# Side-chain changes in a minibinder against archaeal ribonuclease P protein component 1

The target site on archaeal ribonuclease P protein component 1 mixes hydrophobic side chains with many lysines and arginines. A binder must bury the nonpolar surface while accommodating the positive charges around it. Here a 76-residue helical minibinder is mutated in steps, each applied to the best design so far, the parent sequence. All structures and effects on binding are computed, not measured.

Target: MRKRDALMLYGGEVIGLKIKVTDSLDPTLIGREGWIVDESEKTLIMNVGERGEITVPKKGLRFTVEDFVDSHPSAAIISKLGRVEMDGNMLLHRHHSRLKKVDKIIYSKKGRKEV

Starting binder: GYIEELKEKTRKIMRSGLPANQAVKKLIDLANEAENYFIEKNKKSLSPEELEERVDDFMDEVLEAIVDIIDEEENQ

The predicted pose of the binder on its target:
Amino acid sequence: MRKRDALMLYGGEVIGLKIKVTDSLDPTLIGREGWIVDESEKTLIMNVGERGEITVPKKGLRFTVEDFVDSHPSAAIISKLGRVEMDGNMLLHRHHSRLKKVDKIIYSKKGRKEV
Amino acid sequence: GYIEELKEKTRKIMRSGLPANQAVKKLIDLANEAENYFIEKNKKSLSPEELEERVDDFMDEVLEAIVDIIDEEENQ
């Protein structure tokens, strides 16, 4: 994986990704699938459908990206890479909204217009 | 200034031979450090609204600098 792509995935927005938990320090979370709807310093909040929302600790977490909302900033990179597995430890302490501006900056340098 | 030192630190990380995830972890930490530095330096002299605006502008510059160096080193 190129470092530019990794920066987009781990620096950019994760809200709006559908994920499947492949590993966790809490084994009851393994296999859970749902949409990331919120993020804190140490956790992700997943909507798992009609059963509600669950809190998923980032530490020790691994997950695959299964889908994304329309026009998600990382959609092009996820589609290019095909199967994306992410390390939740990389997401620790990044809840700042300003870091997520990195996707806008990366897209403007590819010559894509911001609308 | 701070941005030129940030660029040099970014170059050092890019040239370190680290795998992508490890290098990017250090770059994310560097960006967070820059933000905290700016907030701590300015929070006593600015209103919350002024601080928010100035931090936004500073972080645009920080993130652009990091991405510029990544692009230079990966030979876009």

## 1. A to V at position 20

With valine in place, the binder is predicted to outbind the parent sequence. Both residues lie against target K3 from helix 2, and the larger valine may cover more of that lysine's aliphatic stem. V20 is carried forward.

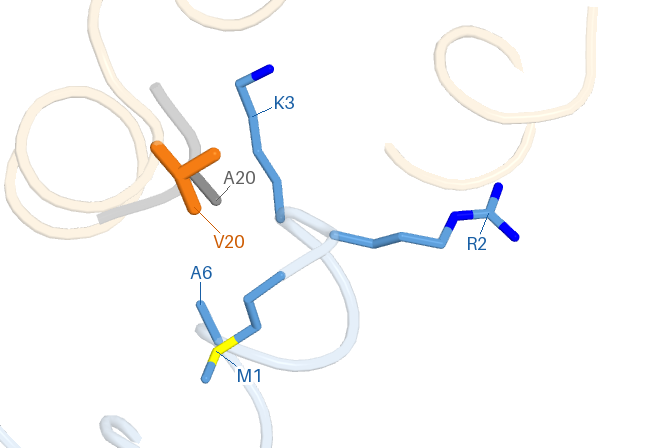
A to V at position 20 near target M1, R2, K3 and A6, with the old side chain gray, the new one orange and target residues blue. The close-ups each come from a single predicted structure, whose polar contacts are dashed; the text goes by what most predictions agree on, which may be fewer bonds.

## 2. A to V at position 31, I to M at position 39, E to A at position 74

The predicted result is a large loss in affinity, and no reliable bound structure emerges. In helix 2 of the parent, A31 grazes target L99 and I39 has no stable contact. E74, in helix 3, pairs with target R2 and hydrogen-bonds to the K3 and R4 backbone. Alanine can do neither, a plausible cause that this step does not isolate. All three mutations are discarded.

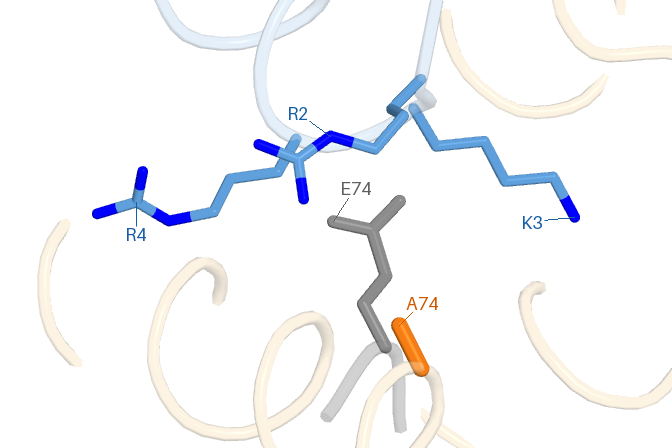
E to A at position 74, with target R2, K3 and R4.

## 3. N to D at position 21

Aspartate is expected to render the binder less potent at binding the target. This helix 2 residue touches target M90 in either form, so its contacts do not explain the loss. A charge may be unfavorable beside methionine and the nearby target D87. N21 stays.

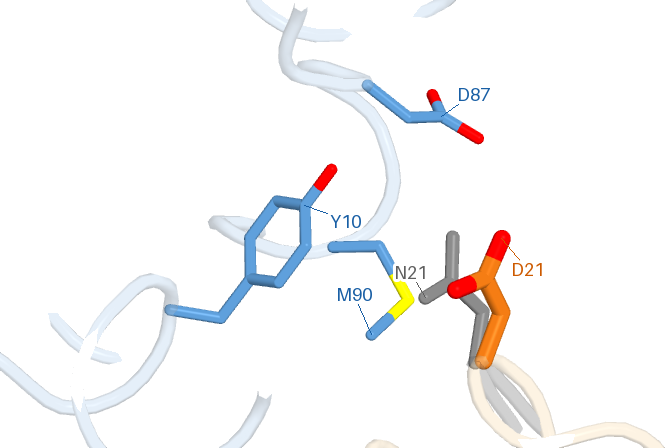
N to D at position 21, with target Y10, D87 and M90.

## 4. E to D at position 52

Predicted affinity holds steady when this helix 3 side chain is shortened. Either carboxylate forms a salt bridge with target R98, and the loss of packing between binder E64 and target K109 has no evident cost. The parent sequence is retained.

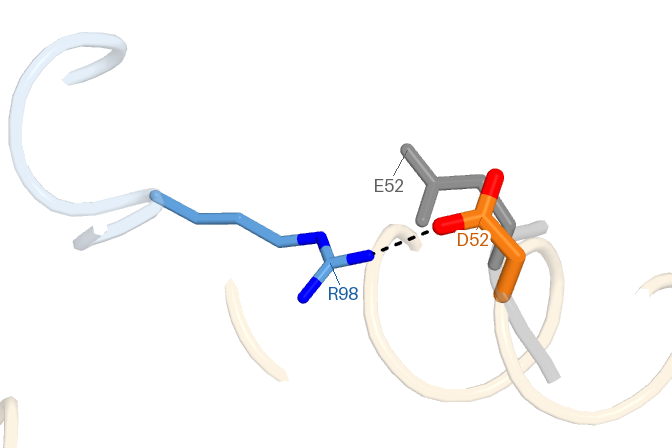
E to D at position 52, with target R98.

## 5. P to S at position 19

With serine in this loop, the binder appears to match the parent sequence in computed affinity. Neither residue contacts the target consistently, which fits the neutral result. P19 remains.

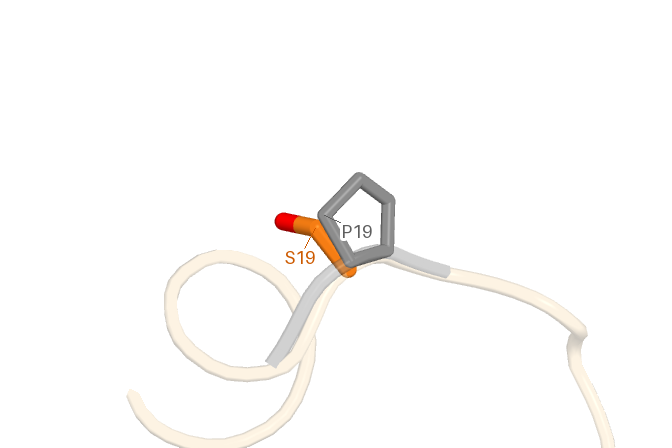
P to S at position 19, with no target residue close enough to be drawn.

## 6. K to L at position 25, A to Y at position 31, V to F at position 67

These mutations bring a predicted gain in affinity. In helix 2, L25 gives up the lysine's hydrogen bond to the target L92 backbone, keeps M90 and adds R94. Y31 packs against target L99, which alanine only grazed, and hydrogen-bonds to the K100 backbone. In helix 3, V67 touched target I106 and K109, whereas F67 lies against R4, L7, M8 and I105.

Binder L27 and I28 also gain target L7, while the salt bridges from E35 and E52 to target R98 disappear and E35 pairs with K100. Greater hydrophobic burial is a reasonable explanation, although no single mutation can be credited. All three enter the parent sequence.

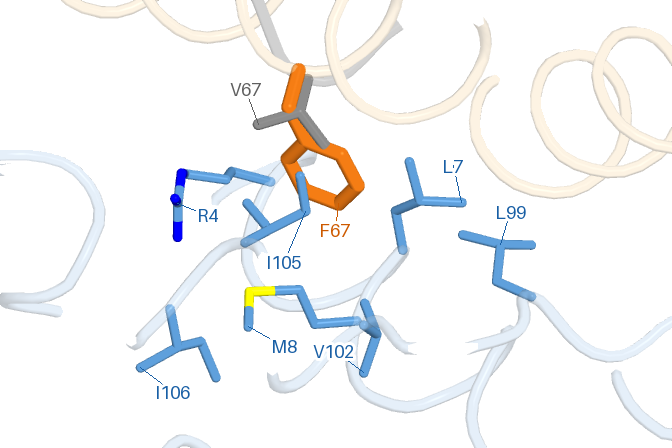
V to F at position 67, with target R4, L7, M8, L99, V102, I105 and I106.

## 7. N to Q at position 21, L to F at position 63, N to Q at position 75

This combination is expected to make binding much weaker. Q21 still touches target M90, and Q75 loses only a marginal contact with R2. L63, in helix 3, packed against target L99 and I105, but F63 makes no stable contact. Hydrogen bonds from binder Y31 to target K100 and from N32 to S97 also vanish. The ring may not fit the leucine's space, although it is not tested alone. The set is rejected.

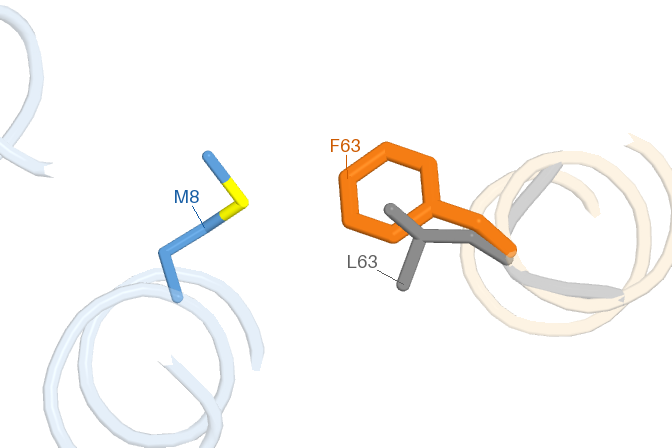
L to F at position 63, with target M8 and the old binder laid onto the new pose.

## 8. M to F at position 59

Modelled affinity falls with this helix 3 mutation. Neither side chain has a steady target contact here, so the effect seems indirect. Binder I28 leaves target L99, and Y31 and N32 lose their hydrogen bonds, suggesting that the ring disturbs the placement of helix 2. M59 is kept.

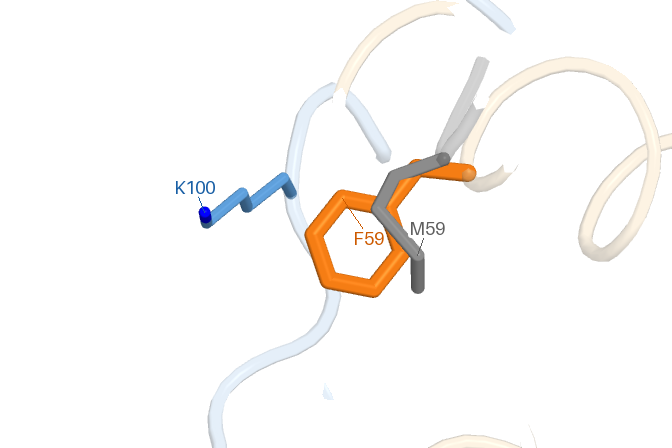
M to F at position 59, with target K100.

## 9. F to L at position 67, I to L at position 70, D to Y at position 71

With these helix 3 mutations, the binder is predicted to bind far less well than the parent sequence. L67 retains only target M8 from the ring's contacts, while L70 keeps R4 and adds L7. Y71 replaces a salt bridge to target R4 with packing, and binder E74 picks up that arginine. Lost burial and lost charge may both contribute. None is adopted.

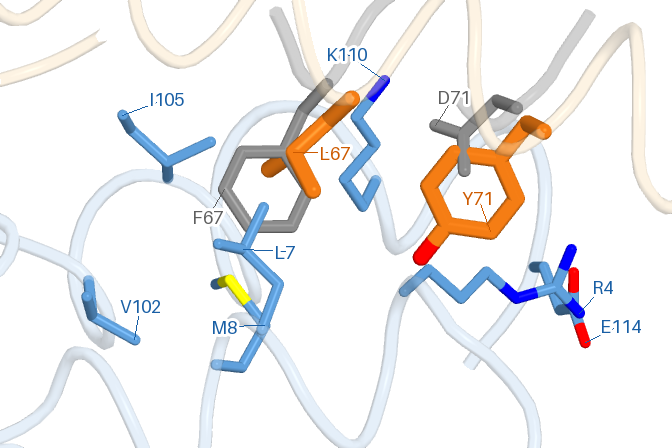
F to L at position 67 and D to Y at position 71, with target R4, L7, M8, V102, I105, K110 and E114.

## 10. E to Y at position 74

Tyrosine here causes a large drop in computed affinity. It packs against and hydrogen-bonds to target R2, but the salt bridge and the bonds to the K3 and R4 backbone are gone. The hydrogen bonds of binder Y31 and N32 are lost as well. This single mutation suggests that the carboxylate anchors the end of helix 3, consistent with step 2. E74 stays.

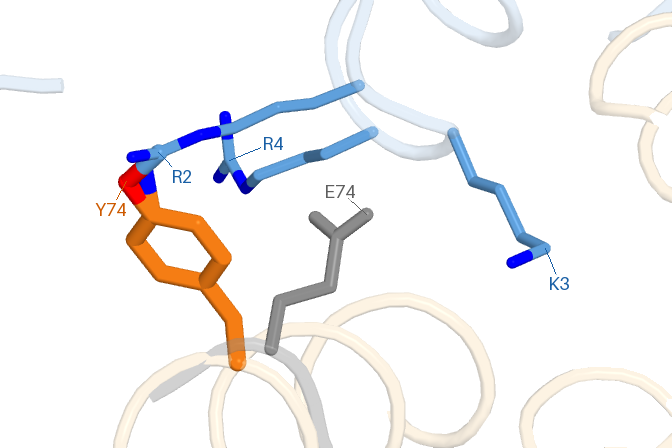
E to Y at position 74, with target R2, K3 and R4.

## 11. N to Y at position 32, D to E at position 68, D to Y at position 71

Together these are expected to render the binder much less potent. In helix 2, Y32 trades a hydrogen bond with target S97 for packing on R94. Position 68 has no stable contact in either form. Y71 again forfeits the R4 salt bridge, and binder L63 leaves target L99. Lost polar pairing is a likely factor, but the individual effects are unresolved. The parent sequence stands.

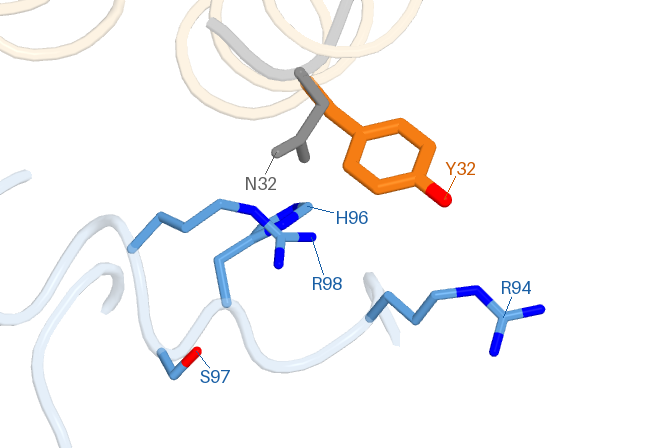
N to Y at position 32, with target R94, H96, S97 and R98.

## 12. V to T at position 20

Computed affinity is essentially unchanged by threonine, which rests against target K3 as valine does. Taken with step 1, this suggests that a branched shape larger than alanine matters more than strict hydrophobicity. V20 is retained.

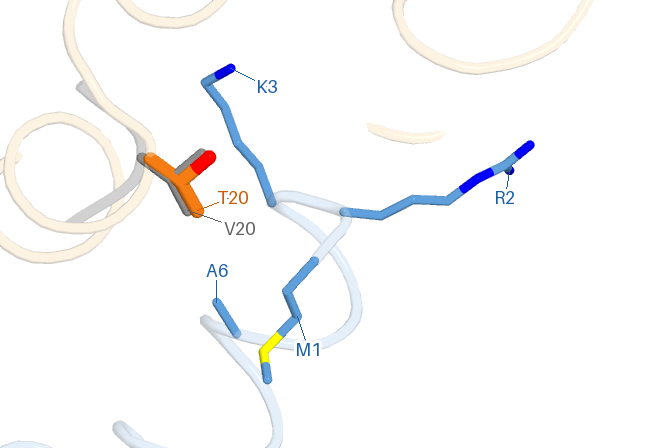
V to T at position 20, with target M1, R2, K3 and A6.

## 13. L to E at position 25

With glutamate in place, the binder is predicted to underperform the parent sequence. E25 keeps target M90 but loses the packing against R94 and forms no salt bridge with it. This spot seems to suit a nonpolar side chain despite the neighboring charge. L25 remains.

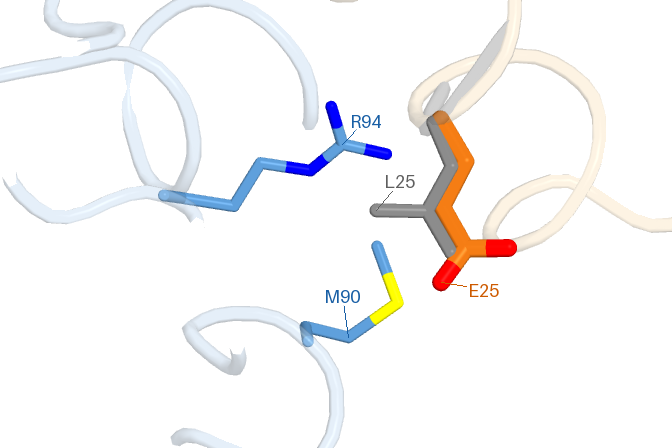
L to E at position 25, with target M90 and R94.

## 14. V to L at position 24, F to L at position 67, N to Y at position 75

The modelled outcome is a large loss in affinity. L24, in helix 2, keeps target A6, L7 and M90. L67 holds R4 and M8 but loses L7 and I105, and Y75 no longer grazes R2. The binder shifts on the target, separating its A23, L27 and I28 from target K3, L7 and L99, respectively. As in step 9, removal of the ring is suspect but not isolated. The mutations are dropped.

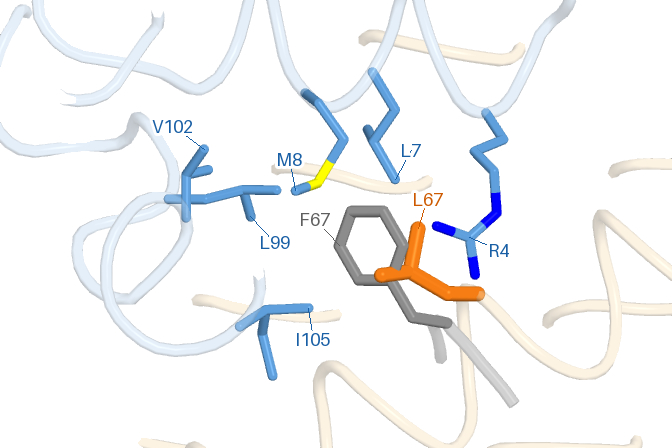
F to L at position 67, with target R4, L7, M8, L99, V102 and I105.

## 15. E to I at position 64

Isoleucine is expected to render the binder more potent than the parent sequence. E64, in helix 3, formed a salt bridge with target K109 in the starting design but by now only brushes I105. I64 packs against both. Binder D60 gains target I105, and L63 gains V102 and I106, although I28 loses L99, F67 loses I105 and E35 loses its K100 salt bridge. Closer nonpolar packing along helix 3 plausibly outweighs these losses. I64 is carried forward.

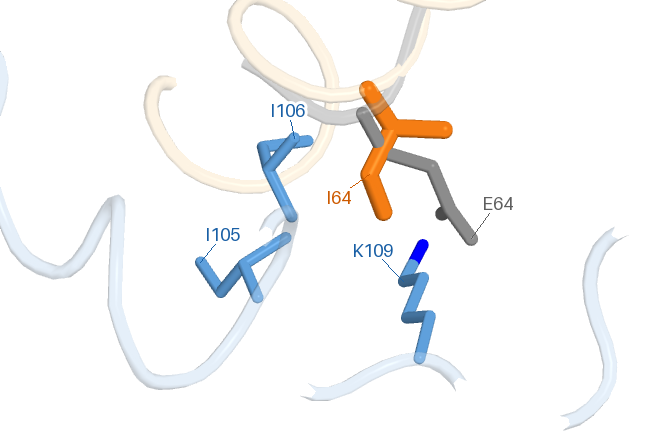
E to I at position 64, with target I105, I106 and K109.

## 16. A to L at position 23, E to A at position 35, N to Q at position 75

Predicted affinity falls sharply. In helix 2, L23 touches target K3 as alanine did, and A35 loses a faint contact with K100. Q75 loses another with R2. These small changes do not explain the result, but binder D60 and I64 also leave target I105, and L63 leaves V102, suggesting that helix 3 sits less snugly. The set is discarded.

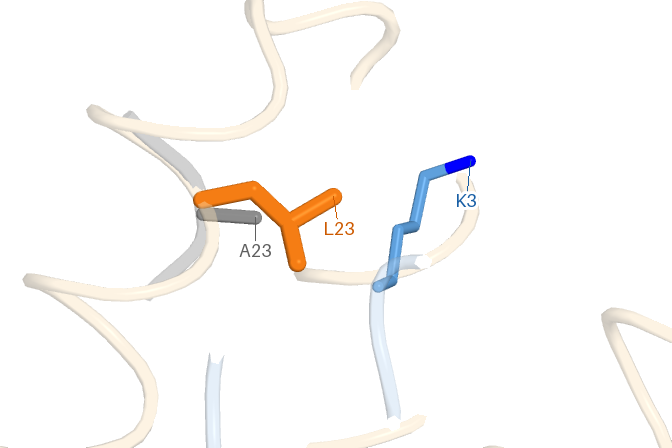
A to L at position 23, with target K3.

## 17. L to K at position 63

With lysine in place, the binder is predicted to bind more weakly than the parent sequence. L63 nestles among target L99, V102, I105 and I106, whereas K63 has no stable contact. Binder L25 and D29 also lose target R94, and Y31 loses its hydrogen bond. Burying a positive charge in this hydrophobic patch is presumably costly. L63 is kept.

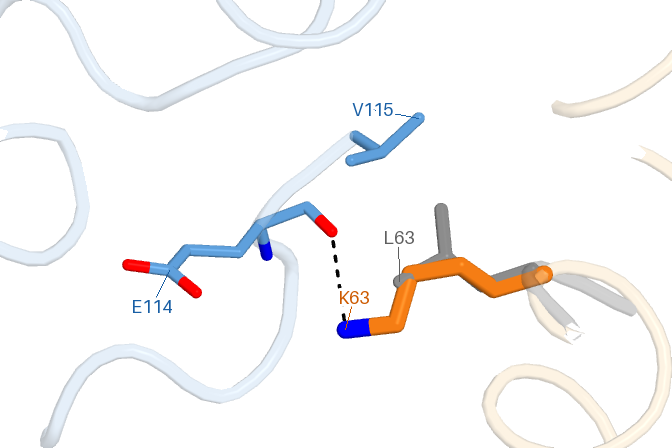
L to K at position 63, with target E114 and V115 and the old binder laid onto the new pose.

## What the target asks of a binder

The best design is that of step 15, which carries V20, L25, Y31, I64 and F67. It has a confidently modelled interface and is predicted to bind far better than the starting design.

Final binder: GYIEELKEKTRKIMRSGLPVNQAVLKLIDLYNEAENYFIEKNKKSLSPEELEERVDDFMDEVLIAIFDIIDEEENQ

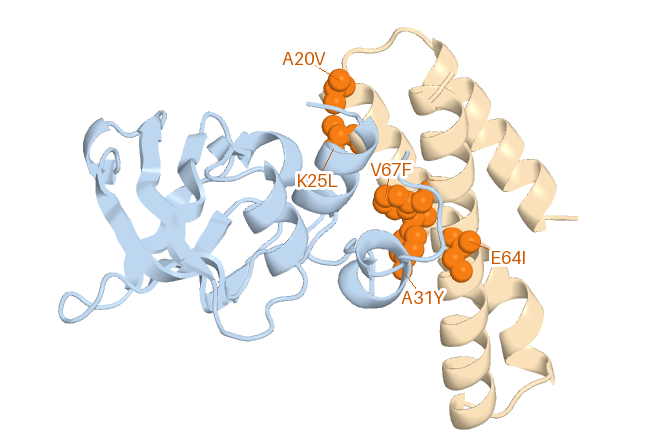
The final complex, with the target pale blue, the binder pale orange and side chains that differ from the start as orange spheres.

The predictions favor a hydrophobic center on binder helices 2 and 3. Leucine at 63 suits the target's L99, V102, I105 and I106 patch, and isoleucine at 64 extends the packing to K109. Leucine at 25 covers target M90 and R94, beside V24 and I28 on L7, and a small branched residue at 20 meets K3. Aromatics at 31 and 67 are favored on the evidence of combined mutations only.

Around this center, the models favor specific polar partners. The clearest is binder E74, which holds target R2 and the K3 and R4 backbone. Binder D71 pairs with target R4 and R112, D56 and D60 with K101, D29 with R94, and N32 with S97.

The predictions argue against acids at 21 and 25, lysine at 63, phenylalanine at 59 and tyrosine at 74. Phenylalanine at 63, leucine at 67 and tyrosine at 71 are also best avoided, with less certainty because none is tested alone.